# Mutating a minibinder against an HTH cro/C1-type protein

## The starting design

The starting design is a helical minibinder of 72 residues. Its target is an HTH cro/C1-type domain-containing protein from Eubacteriales.

Target: MEVGKRIRALRTARGLTQEELGKLLGVKKAAVQKYENGSVENLKRATVLKLSEIFDVSPSYLMGFDEIDTAKAEKIDGVYLNLARTAQNLDLDPEDLELIMQTVVQLKRRNEQK

Starting binder: PSAAEREEAAMRLAALAFGEENREDGEIVFRQVLRIARKKEGVITPEILRQIEKIVIQAGELFQLLLELSSQ

Predicted structure:
């Protein structure tokens, strides 16, 4: 997702107009329009940090690098948590769970080499 | 069905969670979990076997998610 589109999405989710976001950034509405349209080739570091603070998101999330990785990480965490709960039902030691996990990772690596 | 037959059926079913093409990988994990459980419990009751099936199915789900991550 383009950074400008992400800025627009975050702004609208918060119920802010472009003028209101501009006030928070210390810029005019026209500058916000340029950020959202992608007319600014590279946002300044200070602007990215300020948007990050206003929207309460990491700079990486704002730039779109974490969105896909975060969704996959949440799915993996969910499956791992369920596996750990089931292992507790069998009174498996943490060492046993680690061994199972190492096996899954080894098998995945072998599958990638195919 | 005998205990051995139940274990074999459970293994074949749970291993499918790794994908039909990766069935052997699922069987490896199943045998490992079964070995661990046998060492701790001594006797594999139907309830213990159900929990083994769950662990292996969940491991298969994780395996598939990790493969998806690598392919993208």
């Amino acid at each position: 997702m383009e950074v400008g589109k992400r800025i627009r999405a975050l702004r609208t989710a918060r119920g802010l107009t472009q003028e209101e976001l501009g006030k928070l950034l210390g810029v005019k509405k026209a500058a916000v329009q340029k950020y959202e349209n992608g007319s600014v080739e590279n946002l300044k570091r200070a602007t990215v940090l300020k948007l990050s603070e206003i929207f309460d998101v990491s700079p990486s999330y704002l730039m779109g690098f974490d969105e896909i990785d975060t969704a996959k990480a949440e799915k993996i965490d969910g499956v791992y948590l369920n596996l750990a709960r089931t292992a507790q039902n069998l009174d498996l030691d943490p060492e046993d769970l680690e061994l199972i996990m190492q096996t899954v990772v080894q098998l995945k690596r072998r599958n990638e080499q195919k | 069905p005998s205990a051995a037959e139940r274990e074999e059926a459970a293994m074949r079913l749970a291993a499918l969670a790794f994908g039909e093409e990766n069935r052997e990988d699922g069987e490896i994990v199943f045998r490992q979990v079964l070995r661990i459980a046998r060492k701790k419990e001594g006797v594999i009751t139907p309830e213990i076997l159900r929990q083994i099936e769950k662990i292996v199915i969940q491991a298969g789900e994780l395996f598939q998610l990790l493969l998806e991550l690598s392919s993208q």

The binder lays its second and third helices against the target's C-terminal helices and the loop between them. It covers nonpolar residues such as the target's Leu90, Ile100 and Leu107, with salt bridges at the edges. All structures and binding outcomes here come from computation, with nothing measured.

Unless stated otherwise, residues numbered up to 70 are the binder's and higher ones are the target's. Each mutant is built on and compared with the current lead, initially the starting design.

## Glu41 to Asp, Lys54 to Tyr

Glu41 sits near the like-charged Asp91, and Lys54 rests on Thr86. The mutant underperforms in silico. Asp41 finds no steady partner, while Tyr54 hydrogen bonds to Asn82. Hydrogen bonds from Asn22 to Asn111 and Gln32 to Thr103 disappear, perhaps outweighing that gain.

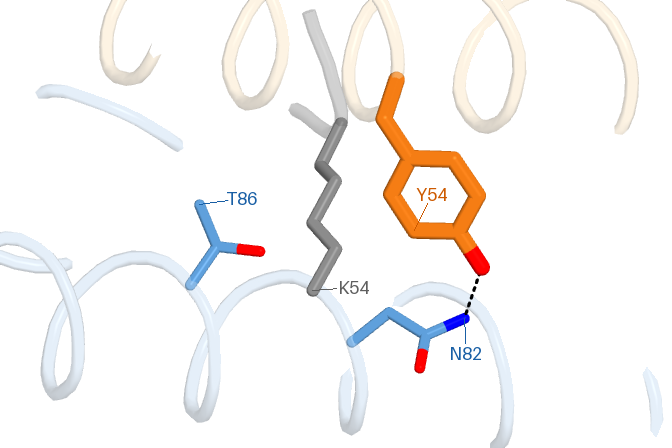
Lys54 to Tyr near Asn82 and Thr86, with the old side chain gray, the new one orange and target residues blue. Each close-up shows one of several predicted models, with close polar atoms joined by dashes; the description keeps to bonds found in a majority of the models.

## Glu41 to His, Gln51 to Tyr

Glu41 again neighbors Asp91, while Gln51 hydrogen bonds to Asn89 and touches Leu90. This pair is expected to enhance affinity and becomes the current lead. His41 packs against Leu90 and hydrogen bonds to its backbone; Tyr51 covers Asn89 and Leu90. Relieved repulsion and ring packing could both contribute.

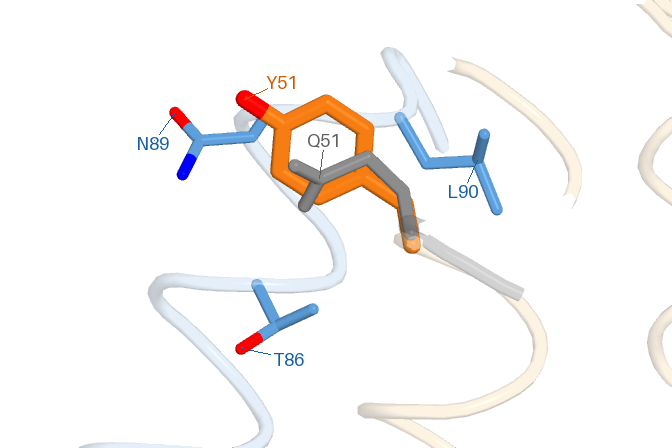
Gln51 to Tyr beside Thr86, Asn89 and Leu90.

## Asp25 to Glu, Gln32 to Ile, Phe63 to Ala

Asp25 touches Leu107 and pairs with Arg110, Gln32 meets Ile100 and Thr103, and Phe63 spans Val104, Leu107, Lys108 and Asn111. Predicted affinity is about unchanged, so the lead stays. The Arg110 salt bridge and Thr103 hydrogen bond go, and Ala63 reaches only Val104 and Val105. Phe18 now contacts Val104 and Lys108, possibly compensating for the missing ring.

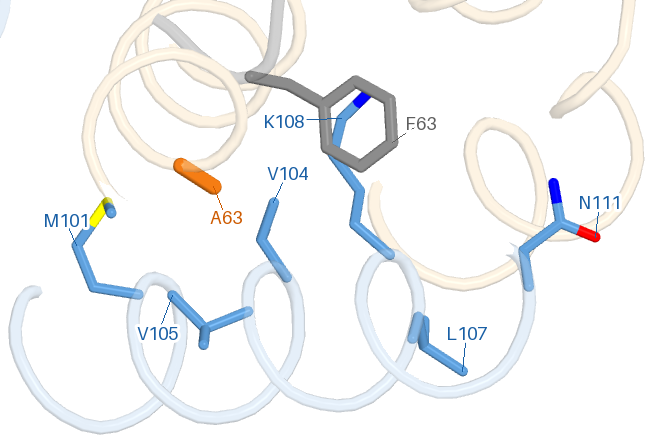
Phe63 to Ala, with Val104, Val105, Leu107, Lys108 and Asn111.

## Val29 to Ala, Ser70 to Asp

Val29 grazes Ile100, Thr103, Val104 and Leu107; Ser70 hydrogen bonds to Lys108 and Glu112. The mutant outperforms in silico, and both mutations carry forward. Asp70 forms a salt bridge with Lys108, despite nearby Glu112. The smaller Ala29 may let the helices settle differently, as Gln32 and Ile36 reach Leu99 and Ile55 reaches Ile100.

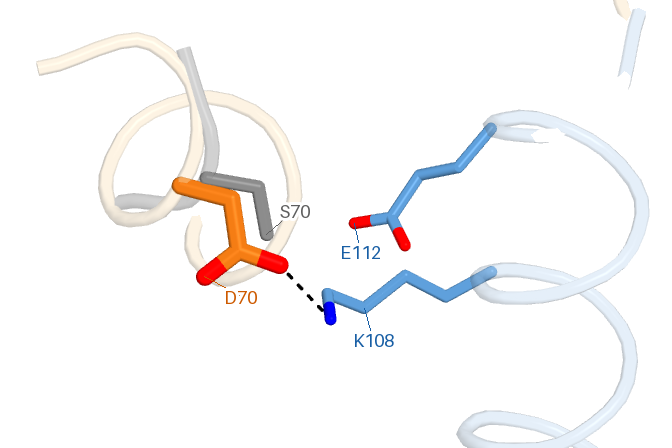
Ser70 to Asp beside Lys108 and Glu112.

## Gln32 to Asp, Ala37 to Leu

Gln32 lies against Leu99, and Ala37 only brushes Leu90. This mutant is expected to be a much weaker binder. No reliable complex emerges, so the cause is uncertain: a charge beside Leu99 or crowding at position 37 could be responsible.

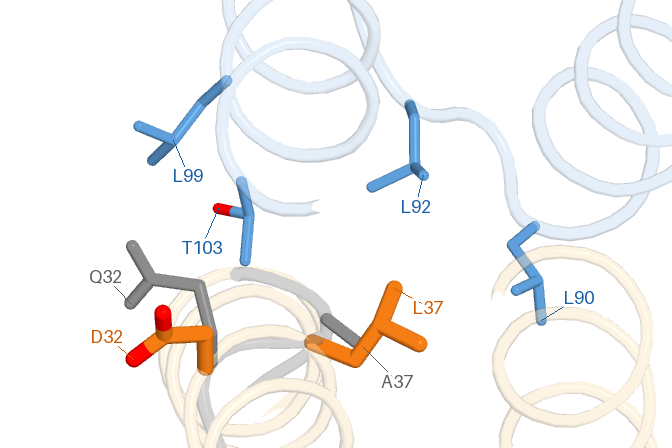
Gln32 to Asp and Ala37 to Leu, with Leu90, Leu92, Leu99 and Thr103.

## Phe18 to Tyr, Glu61 to Lys, Leu65 to Met

Phe18 skims Leu107, Glu61 rests on Val79, and Leu65 contacts Lys75 and Ile76. Together, the mutations are expected to reduce affinity. Tyr18 remains marginal, Lys61 hardly reaches Val79, and Met65 spreads across Ala71, Glu74, Ile76 and Val79. Leu62 loses Val104, and the binder's first helix meets the target's N-terminal region, suggesting a shifted fit.

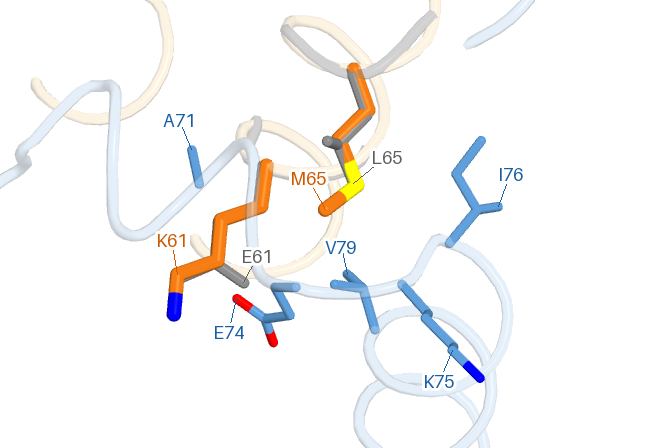
Leu65 to Met and Glu61 to Lys near Glu74, Lys75, Ile76 and Val79, with the old binder laid onto the new pose.

## His41 to Lys, Tyr51 to Ala

His41 holds Leu90 through packing and a backbone hydrogen bond, while Tyr51 covers Asn89 and Leu90. The result is a weaker predicted binder. Lys41 gains a salt bridge to Asp91 but lacks the backbone bond, and Ala51 loses Asn89. An exposed charge pair apparently cannot replace what the two rings provide.

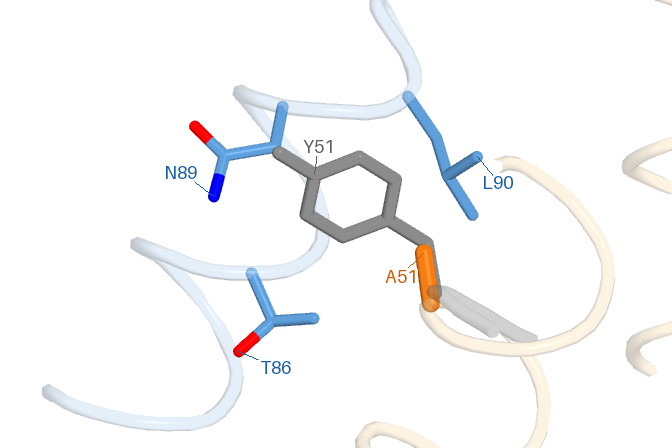
Tyr51 to Ala beside Thr86, Asn89 and Leu90.

## Ile28 to Val, Lys40 to Ile

Ile28 touches Leu107; Lys40 lies along Asp91 and Leu92 and pairs with Asp93. In silico, the mutant underperforms the lead. Both replacements keep their packing partners, but Ile40 cannot form the salt bridge, a likely cost beside this acidic loop.

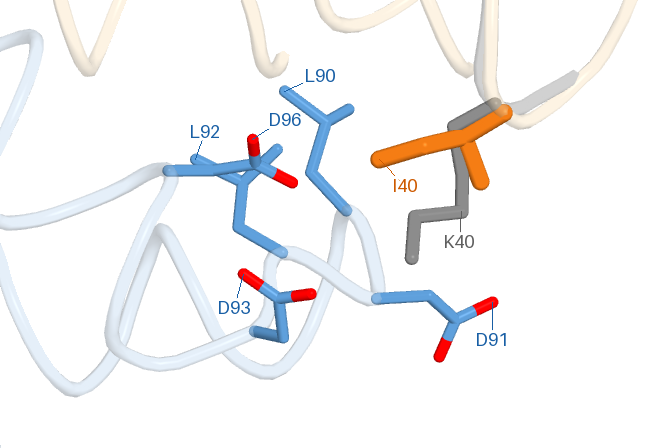
Lys40 to Ile near Asp91, Leu92, Asp93 and Asp96.

## Tyr51 to Asn, Lys54 to Asn, Phe63 to Leu

Tyr51 covers Asn89 and Leu90, Lys54 meets Thr86, and Phe63 contacts Leu107, Lys108 and Asn111. Expected affinity falls sharply. Asn51 loses Asn89, Asn54 scarcely reaches Thr86, and Leu63 loses Asn111. Shortening all three side chains probably thins the packing along the third helix.

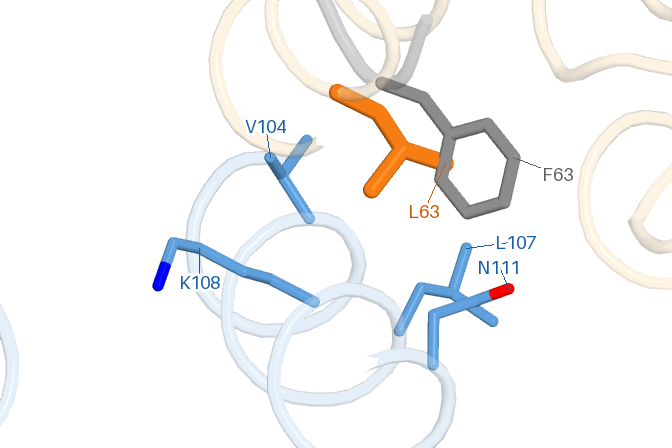
Phe63 to Leu, with Val104, Leu107, Lys108 and Asn111.

## Asp25 to Asn, Phe63 to Leu

In the current lead, Asp25 pairs with Lys114 and shares Leu107 with Phe63. A weaker binder is expected from this mutant. Asn25 trades the salt bridge for a hydrogen bond to Arg110, while Leu63 and Asn22 both lose Asn111. Either the missing charge or the looser hold on Asn111 could explain it.

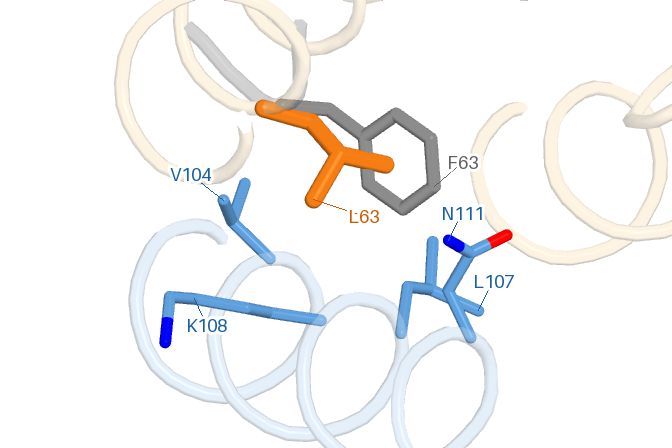
Phe63 to Leu among Val104, Leu107, Lys108 and Asn111.

## Ile52 to Glu, Leu67 to Ile

Ile52 makes glancing contact with Leu90, and Leu67 rests on Asn111. The pair is expected to reduce affinity greatly. Without a dependable pose, contacts offer no explanation. Glutamate may disrupt the binder's own nonpolar packing, and β-branched isoleucine suits helices less well than leucine.

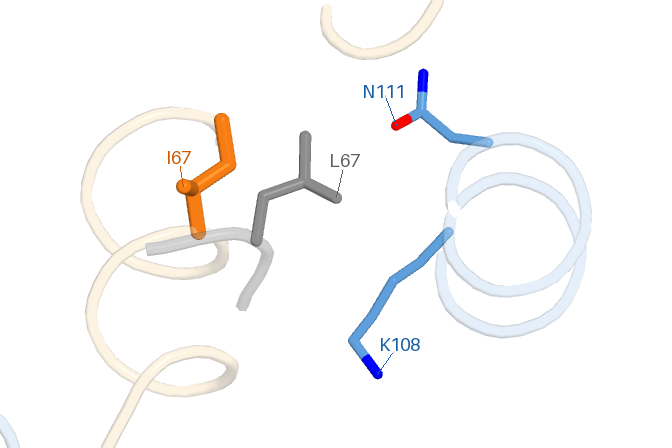
Leu67 to Ile near Lys108 and Asn111, with the mutant laid onto the earlier pose.

## Asp25 to Tyr, Phe63 to Val

Asp25 pairs with Lys114, and both old residues flank Leu107. This mutant underperforms by a wide margin in silico. Tyr25 contacts Leu107, Lys108 and Asn111, hydrogen bonding to the last, but Val63 only grazes Val104 and Val105. The new ring seems unable to offset the lost phenylalanine and salt bridge.

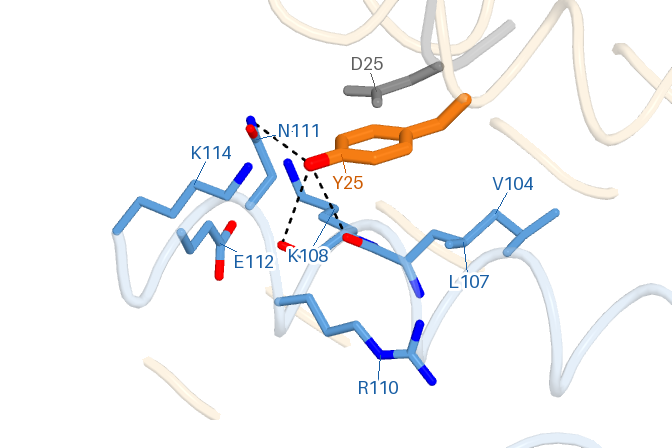
Asp25 to Tyr, with Leu107, Lys108, Arg110, Asn111 and Lys114.

## Phe63 to Val, Leu65 to Thr

Phe63 lies across Leu107, Lys108 and Asn111, and Leu65 against Lys75 and Ile76. The prediction is for a far weaker binder. Thr65 keeps both partners, while Val63 abandons Leu107 and Asn111 for Val104 and Val105. Distant contacts with Leu90 and Leu92 also disappear, suggesting that the binder sits differently.

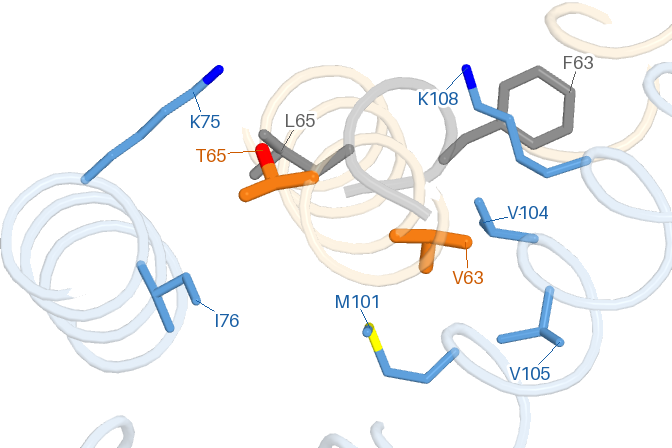
Phe63 to Val and Leu65 to Thr near Lys75, Ile76, Val104, Val105 and Lys108, with the old binder laid onto the new pose.

## Ile48 to Gln, Val56 to Ala, Glu61 to Gln

Ile48 touches Leu90, Val56 has no steady target partner, and Glu61 rests on Val79. The mutant is expected to be a stronger binder and becomes the current lead. Both glutamines keep their predecessors' partners, and Ile55 gains Leu83. These small shifts do not clearly explain the gain, though a neutral residue may suit Val79 better.

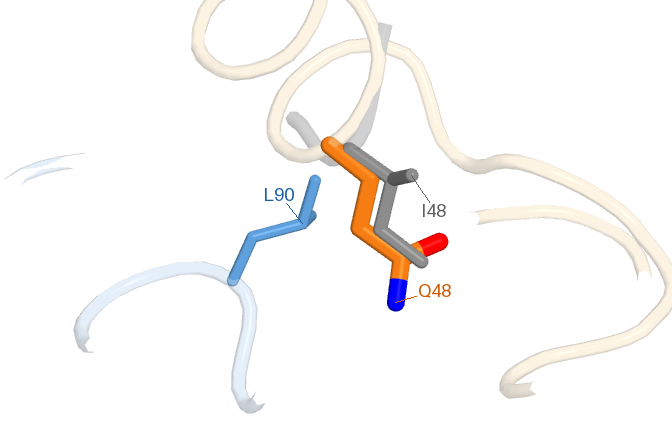
Ile48 to Gln beside Leu90.

## Phe63 to Val, Glu68 to Gln

Phe63 still spans Leu107, Lys108 and Asn111, and Glu68 pairs with Lys72. Modelled affinity drops steeply. Val63 contacts Met101, Val104, Val105 and Lys108 but leaves Leu107 and Asn111, while Gln68 has no steady partner. Leu62 and Leu66 also lose packing, so the damage probably extends beyond the salt bridge.

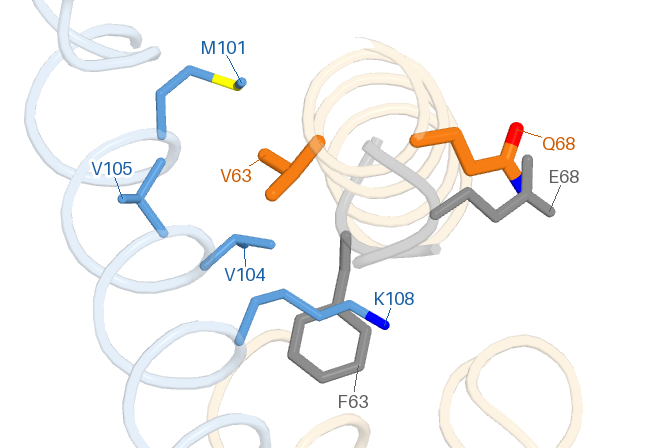
Phe63 to Val and Glu68 to Gln, with Met101, Val104, Val105 and Lys108 and the old binder laid onto the new pose.

## Ala37 to Val, Lys54 to Ile, Gln61 to Glu

Ala37 lightly touches Leu90 and Leu92, Lys54 meets Thr86, and Gln61 meets Val79. These mutations are expected to reduce affinity. Val37 packs against both leucines, but Ile36 loses Leu92 and His41 stops packing on Leu90, so the added bulk may displace its neighbors. Ile54 keeps Thr86, while Glu61 largely withdraws from Val79.

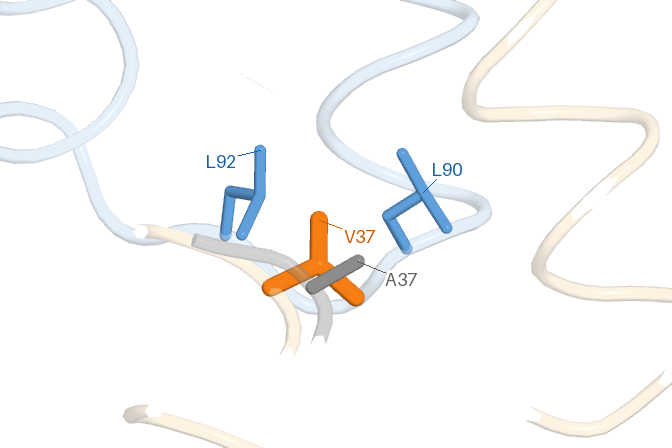
Ala37 to Val beside Leu90 and Leu92.

## Val33 to Gly, Lys54 to Val

Val33 contacts Ile100, and Lys54 contacts Thr86. The mutant underperforms in silico. Val54 retains Thr86, but Gly33 has no steady partner and Ile55 loses Leu83. Glycine likely removes useful packing and loosens the helix.

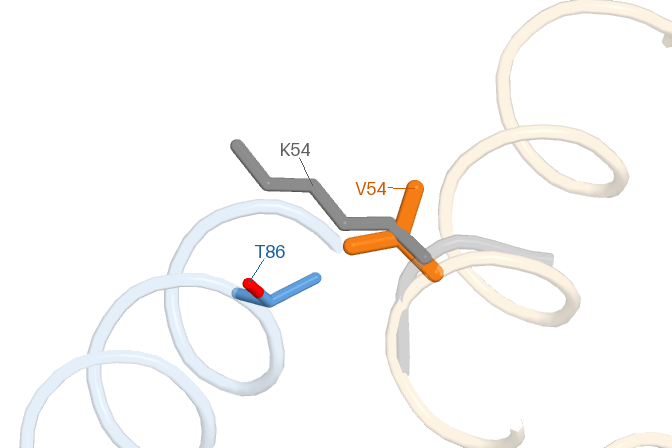
Lys54 to Val beside Thr86.

## The final design

The best design carries Val29 to Ala, Glu41 to His, Ile48 to Gln, Gln51 to Tyr, Val56 to Ala, Glu61 to Gln and Ser70 to Asp. It far outperforms the start in silico, with a confidently predicted interface.

Final binder: PSAAEREEAAMRLAALAFGEENREDGEIAFRQVLRIARKKHGVITPEQLRYIEKIAIQAGQLFQLLLELDSQ

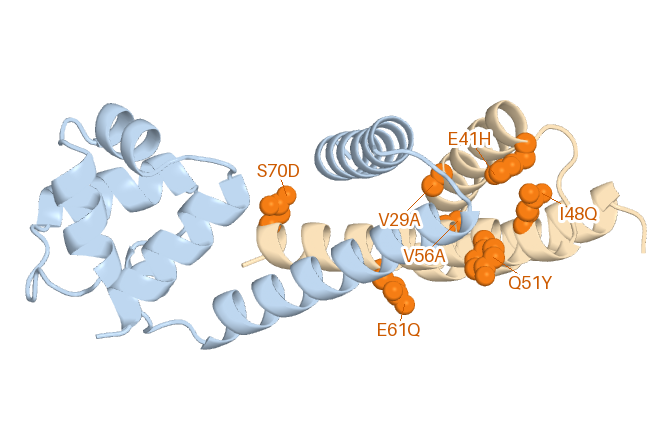
The final complex, with the target pale blue, the binder pale orange and side chains that differ from the start as orange spheres.

## What this target wants

No mutation was tested alone, so individual preferences are inferences. The predictions favor a nonpolar center, with the binder's Val33, Ile36, Ile55 and Leu62 covering the target's Leu83, Ile100 and Val104, and Ile28 on Leu107. Around the target's Leu90, they favor His41 for its backbone hydrogen bond and Tyr51 for broad packing. Near Thr86, Gln58 supplies hydrogen bonds, and no mutant replacing Lys54 improves on its lead.

Phe63 is the preferred cover for Leu107, Lys108 and Asn111. Every mutant with leucine or valine there does worse, though alanine is tolerated in one combination where Phe18 makes new contacts.

At the edges, the predictions favor complementary charges: Lys40 by the target's Asp93 and Asp96, Asp25 by Arg110 or Lys114, Glu68 by Lys72, and Asp70 by Lys108. They lean toward alanine at 29, 37 and 56 and neutral glutamine at 48 and 61. They argue against acids at 32, 41 or 52, glycine at 33, and added bulk that displaces existing contacts.